The target is a DUF2195 domain-containing protein from Uliginosibacterium.

Target sequence: MPMPARSLIKTVTLALLLPGMAMAAPQLRLHNALAKCVSIEMTPPQSRHQQLILEADFRIKQATAACGCTSMRVAWHSELAGETLSQERFSLSGNTHKRLVLGATDRTQGLRELNLHFSCAAE

Starting binder: NEKLLQLILKLDNKEKKKAFEEFYKKQKKYAKEVKKKTTDPLILKIVKNALKDLKEAIKIAEKGGDGEEDEQELKNAINYFLFVQQYIQQKEQQ

Structure prediction before any mutation:
């Protein structure tokens, strides 16, 4: 064997395994239209039962009325390249923890940027 | 206010209904006083929606809706009305 098998095996094995596993989750970007009234802290997204899920803590800094909302309802939607994948309207009147289902994992795979938008709910 | 809500929810049905009616009457009176003080259409809409949501949540609670989701929505409507009061009071001091 003119060359050590260790260098060929190490190079091929390591290269094939690392890139695919490191890039399983999309990049999440938060667009908080109510940032002056509500702060949002989120876990990294995780895939469970073919759904991409995260945990979010909504903390009230001041009444959403000060940000132009006309009711207690707010909304979030997840979006990929301009397409809405999932959305929810809910009542927000105090510090709230929610699990958000952002969309099907196969729709969110790869290096694509997943956008999460948070705003007053349309009335 | 969560403590007050829990106390009301533990009352007998007759007393619970009376407590919710008295609480709602107070908020409705407050809303009328706001309407006398301002013509700001945003404030008027905020107060109207807060009162509407509170009335609906109380109505559900009086009909025996005591599931976790119904109780949470009542808490939301009560807390939101208090936030609206605080917001309006702060604007009046400016």
């Amino acid at each position: 064997m003119p060359m050590p098998a260790r260098s060929l095996i190490k190079t091929v094995t390591l290269a094939l395994l690392l890139p695919g596993m490191a890039m399983a989750a999309p990049q999440l970007r938060l667009h908080n239209a109510l940032a002056k009234c509500v702060s949002i802290e989120m876990t990294p997204p995780q895939s469970r039962h073919q759904q991409l899920i995260l945990e979010a803590d909504f903390r009230i800094k001041q009444a959403t009325a000060a940000c132009g909302c006309t009711s207690m309802r707010v909304a979030w939607h997840s979006e990929l390249a301009g397409e809405t994948l999932s959305q929810e309207r809910f009542s927000l009147s105090g510090n709230t923890h929610k699990r958000l289902v952002l969309g099907a994992t196969d729709r969110t795979q790869g290096l694509r940027e997943l956008n999460l938008h948070f705003s007053c709910a349309a009335e | 206010n969560e403590k007050l809500l829990q106390l009301i929810l533990k009352l007998d049905n007759k007393e619970k209904k009376k407590a919710f009616e008295e609480f709602y009457k107070k908020q409705k009176k407050y809303a009328k006083e706001v309407k006398k003080k301002t013509t700001d259409p945003l404030i008027l809409k905020i107060v109207k929606n807060a009162l509407k949501d509170l009335k609906e949540a109380i109505k559900i609670a009086e009909k025996g809706g005591d599931g976790e989701e119904d109780e949470q929505e009542l808490k939301n409507a009560i807390n939101y009305f208090l936030f609206v009061q605080q917001y309006i009071q702060q604007k009046e001091q400016q």

Every structure and every effect on binding we discuss is computed, and none is measured.

## Step 1: Leu42Pro

Our baseline, the best design so far, is for now the starting binder. Its Leu42, in helix 3, only grazes target Gly68 and Thr70. Leu42Pro is predicted to bind far more weakly. The model cannot place this binder on the target with confidence, perhaps because proline, lacking a backbone NH, disturbs the helix.

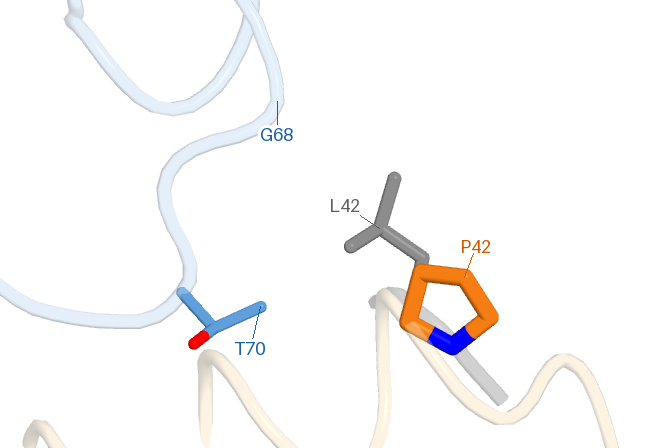
Leu42Pro beside target Gly68 and Thr70, with the old side chain gray, the new one orange and target residues blue. In every panel, a dashed line is a polar contact in that particular model; a bond that most other predictions lack is treated as absent in the text.

## Step 2: Ile46Trp/Tyr87Val

Binder Ile46, in helix 3, rests against target Ala65 and Thr70, while Tyr87, in helix 4, covers target Ala65 and Ala66. Our prediction is a much looser binder than the baseline. Again no reliable pose emerges. Tryptophan may be too bulky, or valine too short, and we cannot separate the two.

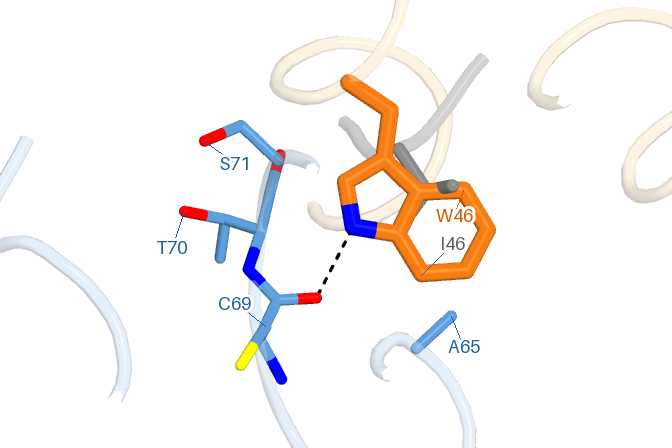
Ile46Trp with target Ala65, Cys69, Thr70 and Ser71.

## Step 3: Ala77Asn

Ala77, in the binder's helix 4, sits at the edge of target Met72. Ala77Asn seems to diminish predicted affinity. Asparagine does reach Met72, but binder Glu73 loses its hydrogen bond to target Ser91, and Tyr80 its bond to the target's Ser71 backbone. A larger, polar group here probably unsettles its neighbours.

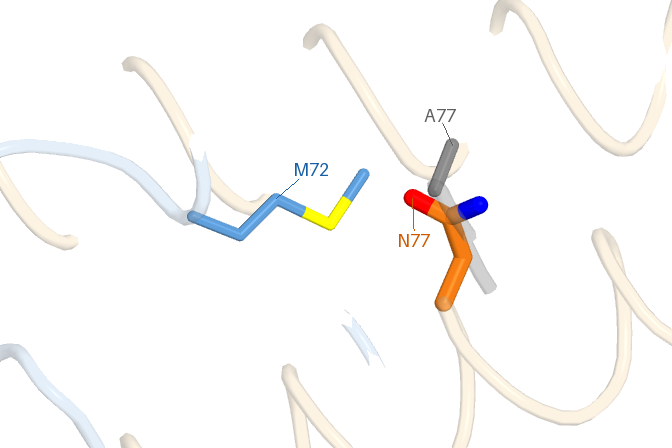
Ala77Asn next to target Met72.

## Step 4: Leu42Phe

We return to binder Leu42 and its light contact with target Gly68 and Thr70. In the model, Leu42Phe appears strongly beneficial to binding, and it becomes the baseline.

The ring lies against target Ala65, Gly68, Cys69 and Thr70. Glycine has no side chain, so a broad, flat group can plausibly settle close to this loop, covering surface that leucine misses. Elsewhere, binder Lys45 gains a salt bridge to target Glu123, while Tyr80 loses its bond to the Ser71 backbone.

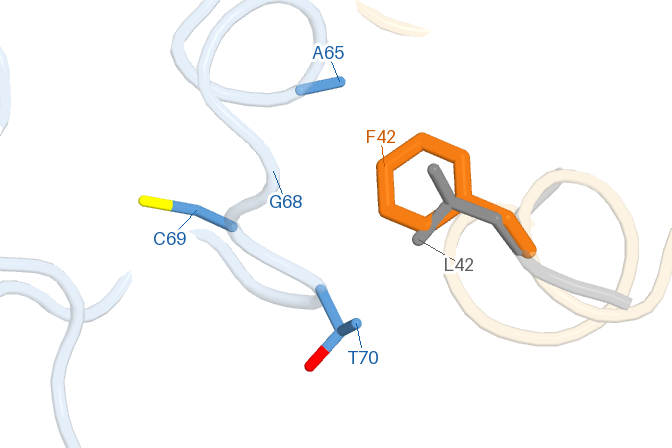
Leu42Phe with target Ala65, Gly68, Cys69 and Thr70.

## Step 5: Glu73Ala

Binder Glu73, in helix 4, hydrogen-bonds to Ser91 on a target strand. With Glu73Ala, computed binding is on par with the baseline, which we keep. Alanine makes no lasting contact, so that bond seems dispensable, perhaps because water serves the serine about as well.

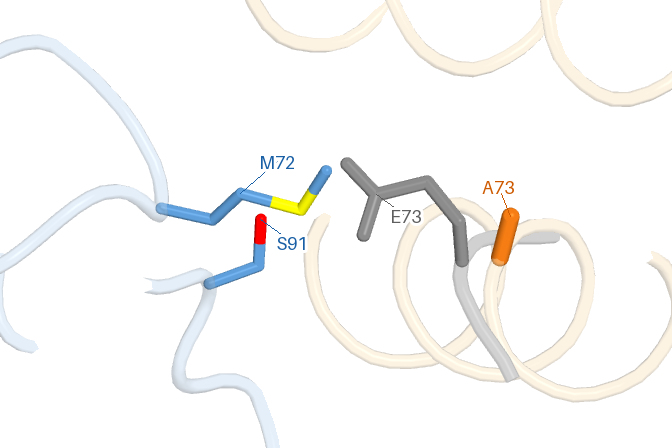
Glu73Ala near target Met72 and Ser91.

## Step 6: Pro41Lys/Tyr80Glu

Pro41, in the binder's helix 3, has no regular partner on the target, whereas Tyr80, in helix 4, leans on target Ser71 and Met72. This variant is expected to be far looser than the baseline. Its placement on the target is uncertain. Trading an aromatic ring for a charge beside methionine is the likelier cause, though Pro41Lys may contribute.

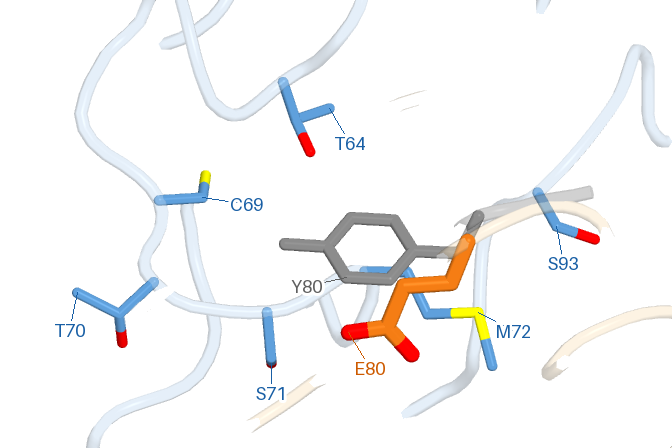
Tyr80Glu among target Thr64, Thr70, Ser71, Met72 and Ser93.

## Step 7: Lys75Arg

Binder Lys75, in helix 4, just brushes target Ser93. Lys75Arg seems to leave modelled affinity intact, and the baseline stands. Arginine is equally peripheral, so exchanging one long, positive side chain for another presumably changes little.

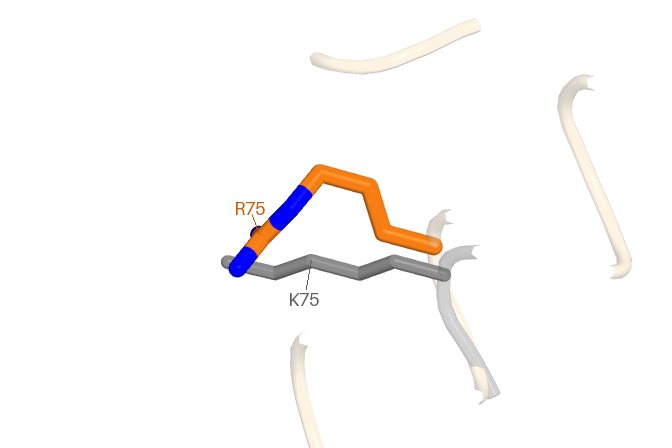
Lys75Arg, with no target residue close enough to draw.

## Step 8: Leu9Phe

Leu9 lies in the binder's helix 1, off the interface. Leu9Phe appears inconsequential for predicted binding, and we leave it behind. Phenylalanine also stays clear of the target, although binder Ala77 now meets target Met72.

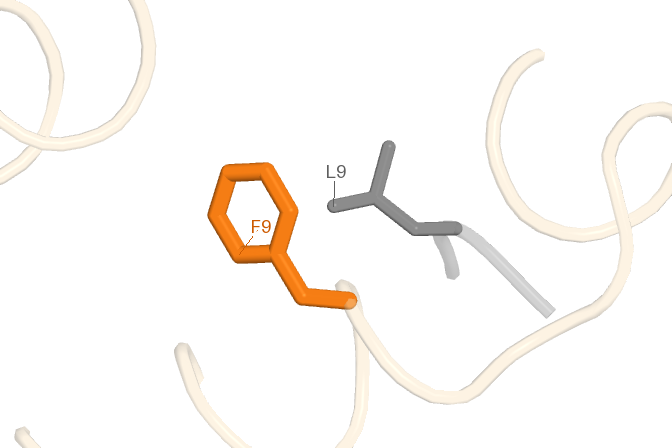
Leu9Phe, with no target residue within drawing range.

## Step 9: Glu73Met

Here again is binder Glu73, with its hydrogen bond to target Ser91. For Glu73Met, predicted binding is far weaker than the baseline's.

The new methionine contacts target Met72, but binder Phe42 comes away from target Ala65 and Cys69, and the Lys45 salt bridge disappears. Since alanine is tolerated, the missing Ser91 bond is an unlikely explanation. The long hydrophobic side chain may instead draw the binder into a poorer pose.

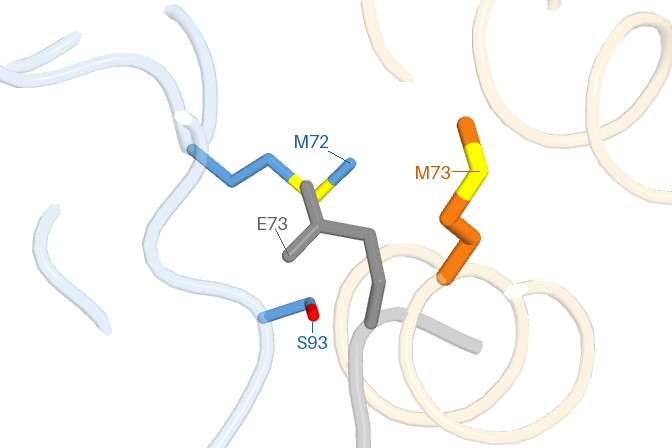
Glu73Met near target Met72 and Ser93, with the old binder laid onto the new pose.

## Step 10: Ile46Thr

Binder Ile46 spans target Ala65 and Thr70. Ile46Thr likely gives a looser binder, according to the model. Threonine keeps Thr70 but lets go of Ala65, suggesting that a hydroxyl suits this small hydrophobic patch poorly. The Lys45 salt bridge also goes, while Tyr80 regains its bond to the target backbone.

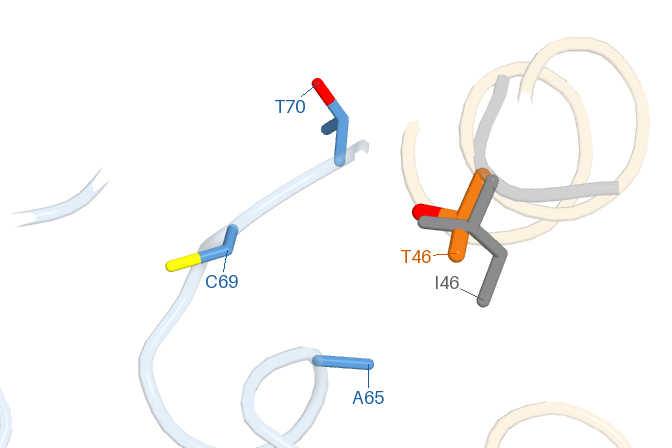
Ile46Thr with target Ala65, Cys69 and Thr70.

## Step 11: Asn79Tyr/Tyr80Val

These are neighbours in the binder's helix 4: Asn79 touches target Ser93, and Tyr80 touches target Ser71 and Met72. Together, the mutations seem to cut computed affinity sharply.

Tyr79 reaches both Met72 and Ser93, but Val80 keeps only Met72, and binder Ile46 slips off target Ala65. A ring at 79 may be no substitute for one at 80, though neither mutation is tested alone.

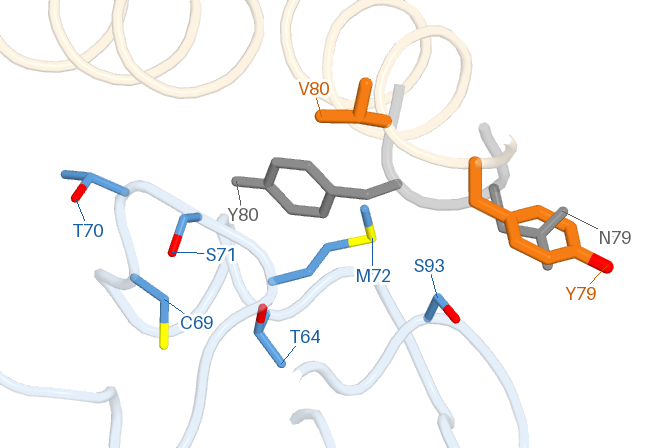
Asn79Tyr/Tyr80Val with target Thr70, Ser71, Met72 and Ser93.

## Step 12: Ile46Leu/Asp53Glu

Both positions are in the binder's helix 3. Ile46 meets target Ala65 and Thr70, and Asp53 lies against target Met72 while forming a salt bridge with target Arg73. The pair appears highly detrimental to predicted binding.

Yet both new residues keep the same partners, so the contacts do not explain the drop. Leucine's different branching or glutamate's extra length might spoil the fit.

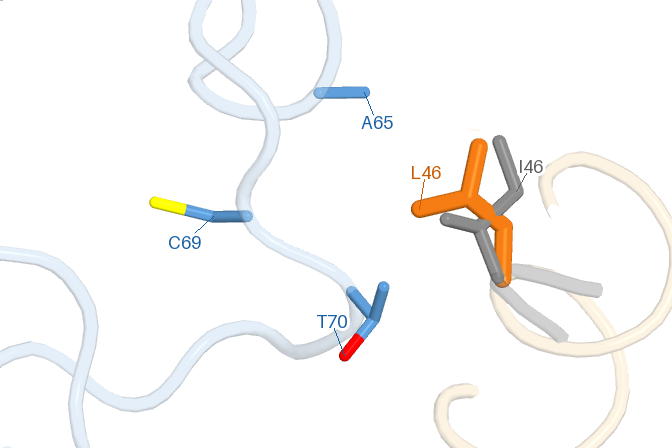
Ile46Leu with target Ala65, Cys69 and Thr70.

## Step 13: Ile46Leu/Tyr80His

Now binder Ile46, on target Ala65 and Thr70, changes along with Tyr80, on target Ser71 and Met72. Modelled binding is far weaker than the baseline's.

Both replacements retain those partners, but binder Asp53 leaves target Met72, and the Lys45 salt bridge and Glu73 hydrogen bond vanish. Leucine is common to this step and the previous one, which makes it a suspect, although the smaller, more polar histidine could also be responsible.

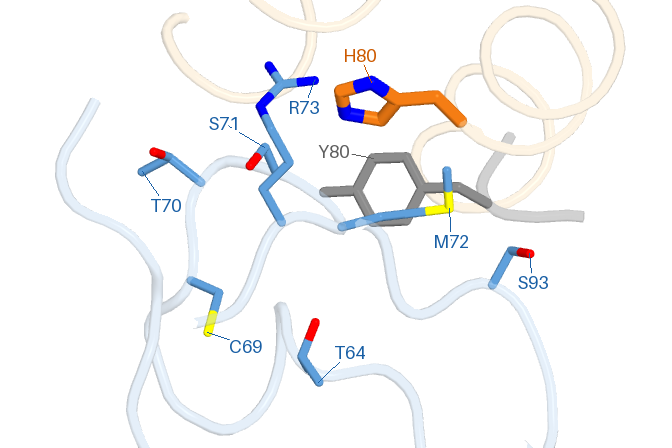
Tyr80His among target Thr64, Ser71, Met72, Arg73 and Ser93.

## Step 14: Ile46Val/Phe83Leu

Binder Ile46 still sits on target Ala65 and Thr70, and Phe83, in helix 4, contacts target Ile60, Ala63 and Ser93. We predict a tighter binder, and both mutations join Phe42 in the baseline.

Val46 keeps both partners, while Leu83 keeps only Ser93. Binder Asn76 gains target Met72, and the Lys45 salt bridge is lost. Smaller hydrophobic side chains may let the helices seat more comfortably, but we cannot credit either mutation alone.

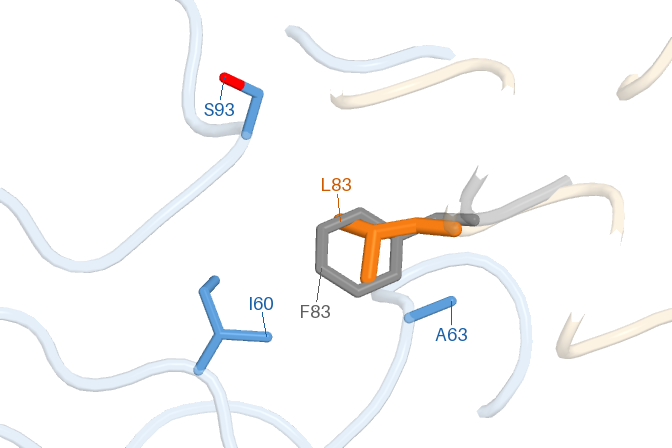
Phe83Leu with target Ile60, Ala63 and Ser93.

## Step 15: Asn13Pro/Asn76Asp

Binder Asn13, in helix 2, makes no sustained contact with the target. Asn76, in helix 4, touches target Met72 and Ser91 and hydrogen-bonds to Ser93. The pair seems to leave predicted affinity unchanged, so neither is carried forward.

Pro13 stays off the interface. Asp76 preserves asparagine's contacts and adds packing against Ser93, while binder Glu73 loses its bond to Ser91.

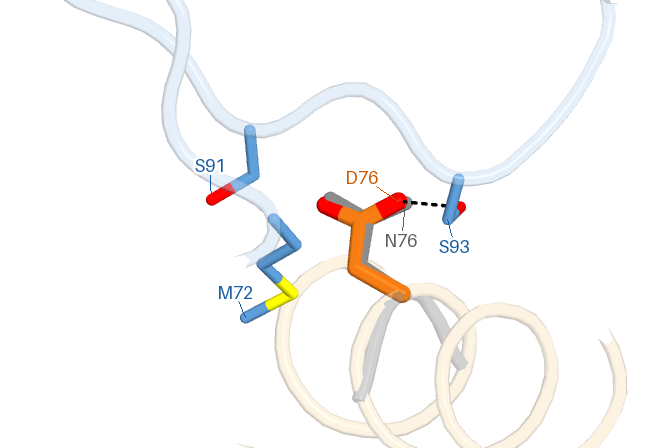
Asn76Asp, from the double mutant, with target Met72, Ser91 and Ser93.

## Step 16: Asn76Asp

This time binder Asn76, set among target Met72, Ser91 and Ser93, changes alone. The mutation appears neutral for computed binding, and the baseline holds.

Aspartate is close to asparagine in shape and still bonds to Ser93, which probably explains the tolerance. Glu73 again loses its bond, and the Lys45 salt bridge returns without evident benefit.

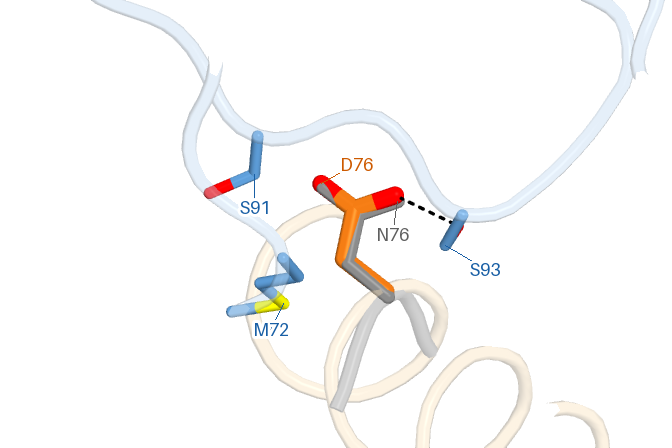
Asn76Asp alone, with target Met72, Ser91 and Ser93.

## Step 17: Ile8Met

Ile8, in the binder's helix 1, has no steady partner on the target. With Ile8Met, expected binding matches the baseline, and we keep isoleucine. Methionine does not engage the target either, so little effect is unsurprising.

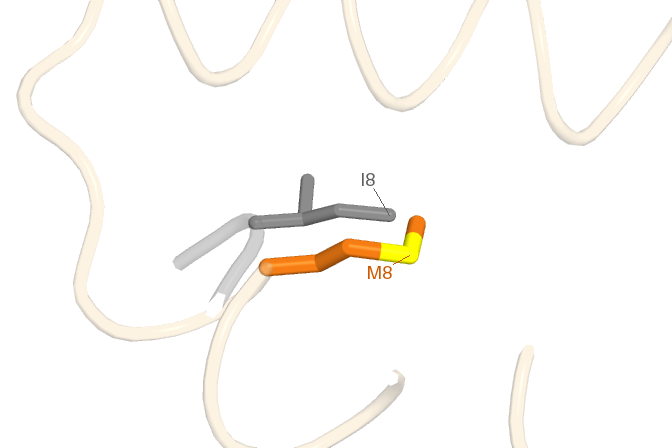
Ile8Met, with no target residue near enough to show.

## What this target wants

Our best design is Leu42Phe/Ile46Val/Phe83Leu, with a confidently modelled interface and predicted binding far stronger than at the start.

Final binder: NEKLLQLILKLDNKEKKKAFEEFYKKQKKYAKEVKKKTTDPFILKVVKNALKDLKEAIKIAEKGGDGEEDEQELKNAINYFLLVQQYIQQKEQQ

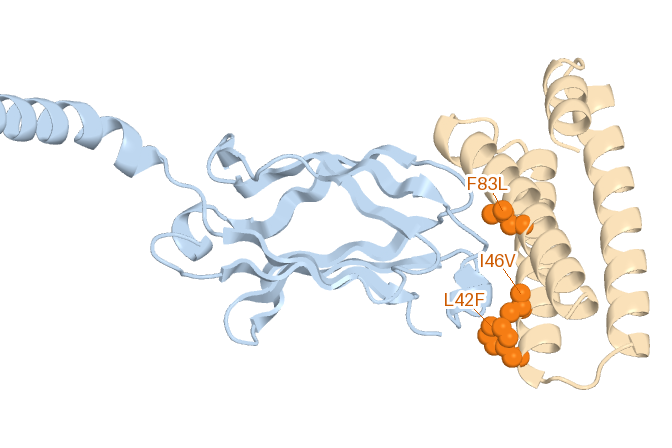
The whole final complex, with the target pale blue, the binder pale orange and side chains that differ from the start as orange spheres.

Binder helices 3 and 4 carry the interface, chiefly against the target's stretch from Ala65 to Arg73 and its Ser91 and Ser93. The predictions most clearly favor phenylalanine at binder position 42, lying over the target's Gly68 loop. At 46 they favor a compact, beta-branched hydrophobic residue, with Val46 and Leu83 supported as a pair.

They also favor keeping Tyr80 against target Ser71 and Met72, though every replacement comes with a second mutation. Position 77 does better with alanine than asparagine, 76 accepts asparagine or aspartate, and 73 accepts glutamate or alanine. The final binder retains Lys45 and Asn49 at target Thr70, Asp53 at Arg73, and Tyr87 over Ala65 and Ala66, but none is tested by itself.

The predictions argue against proline at 42, threonine at 46 and methionine at 73, and less certainly against leucine or tryptophan at 46. Overall, they favor a close hydrophobic fit around target Ala65 and Thr70 over any one peripheral hydrogen bond or salt bridge.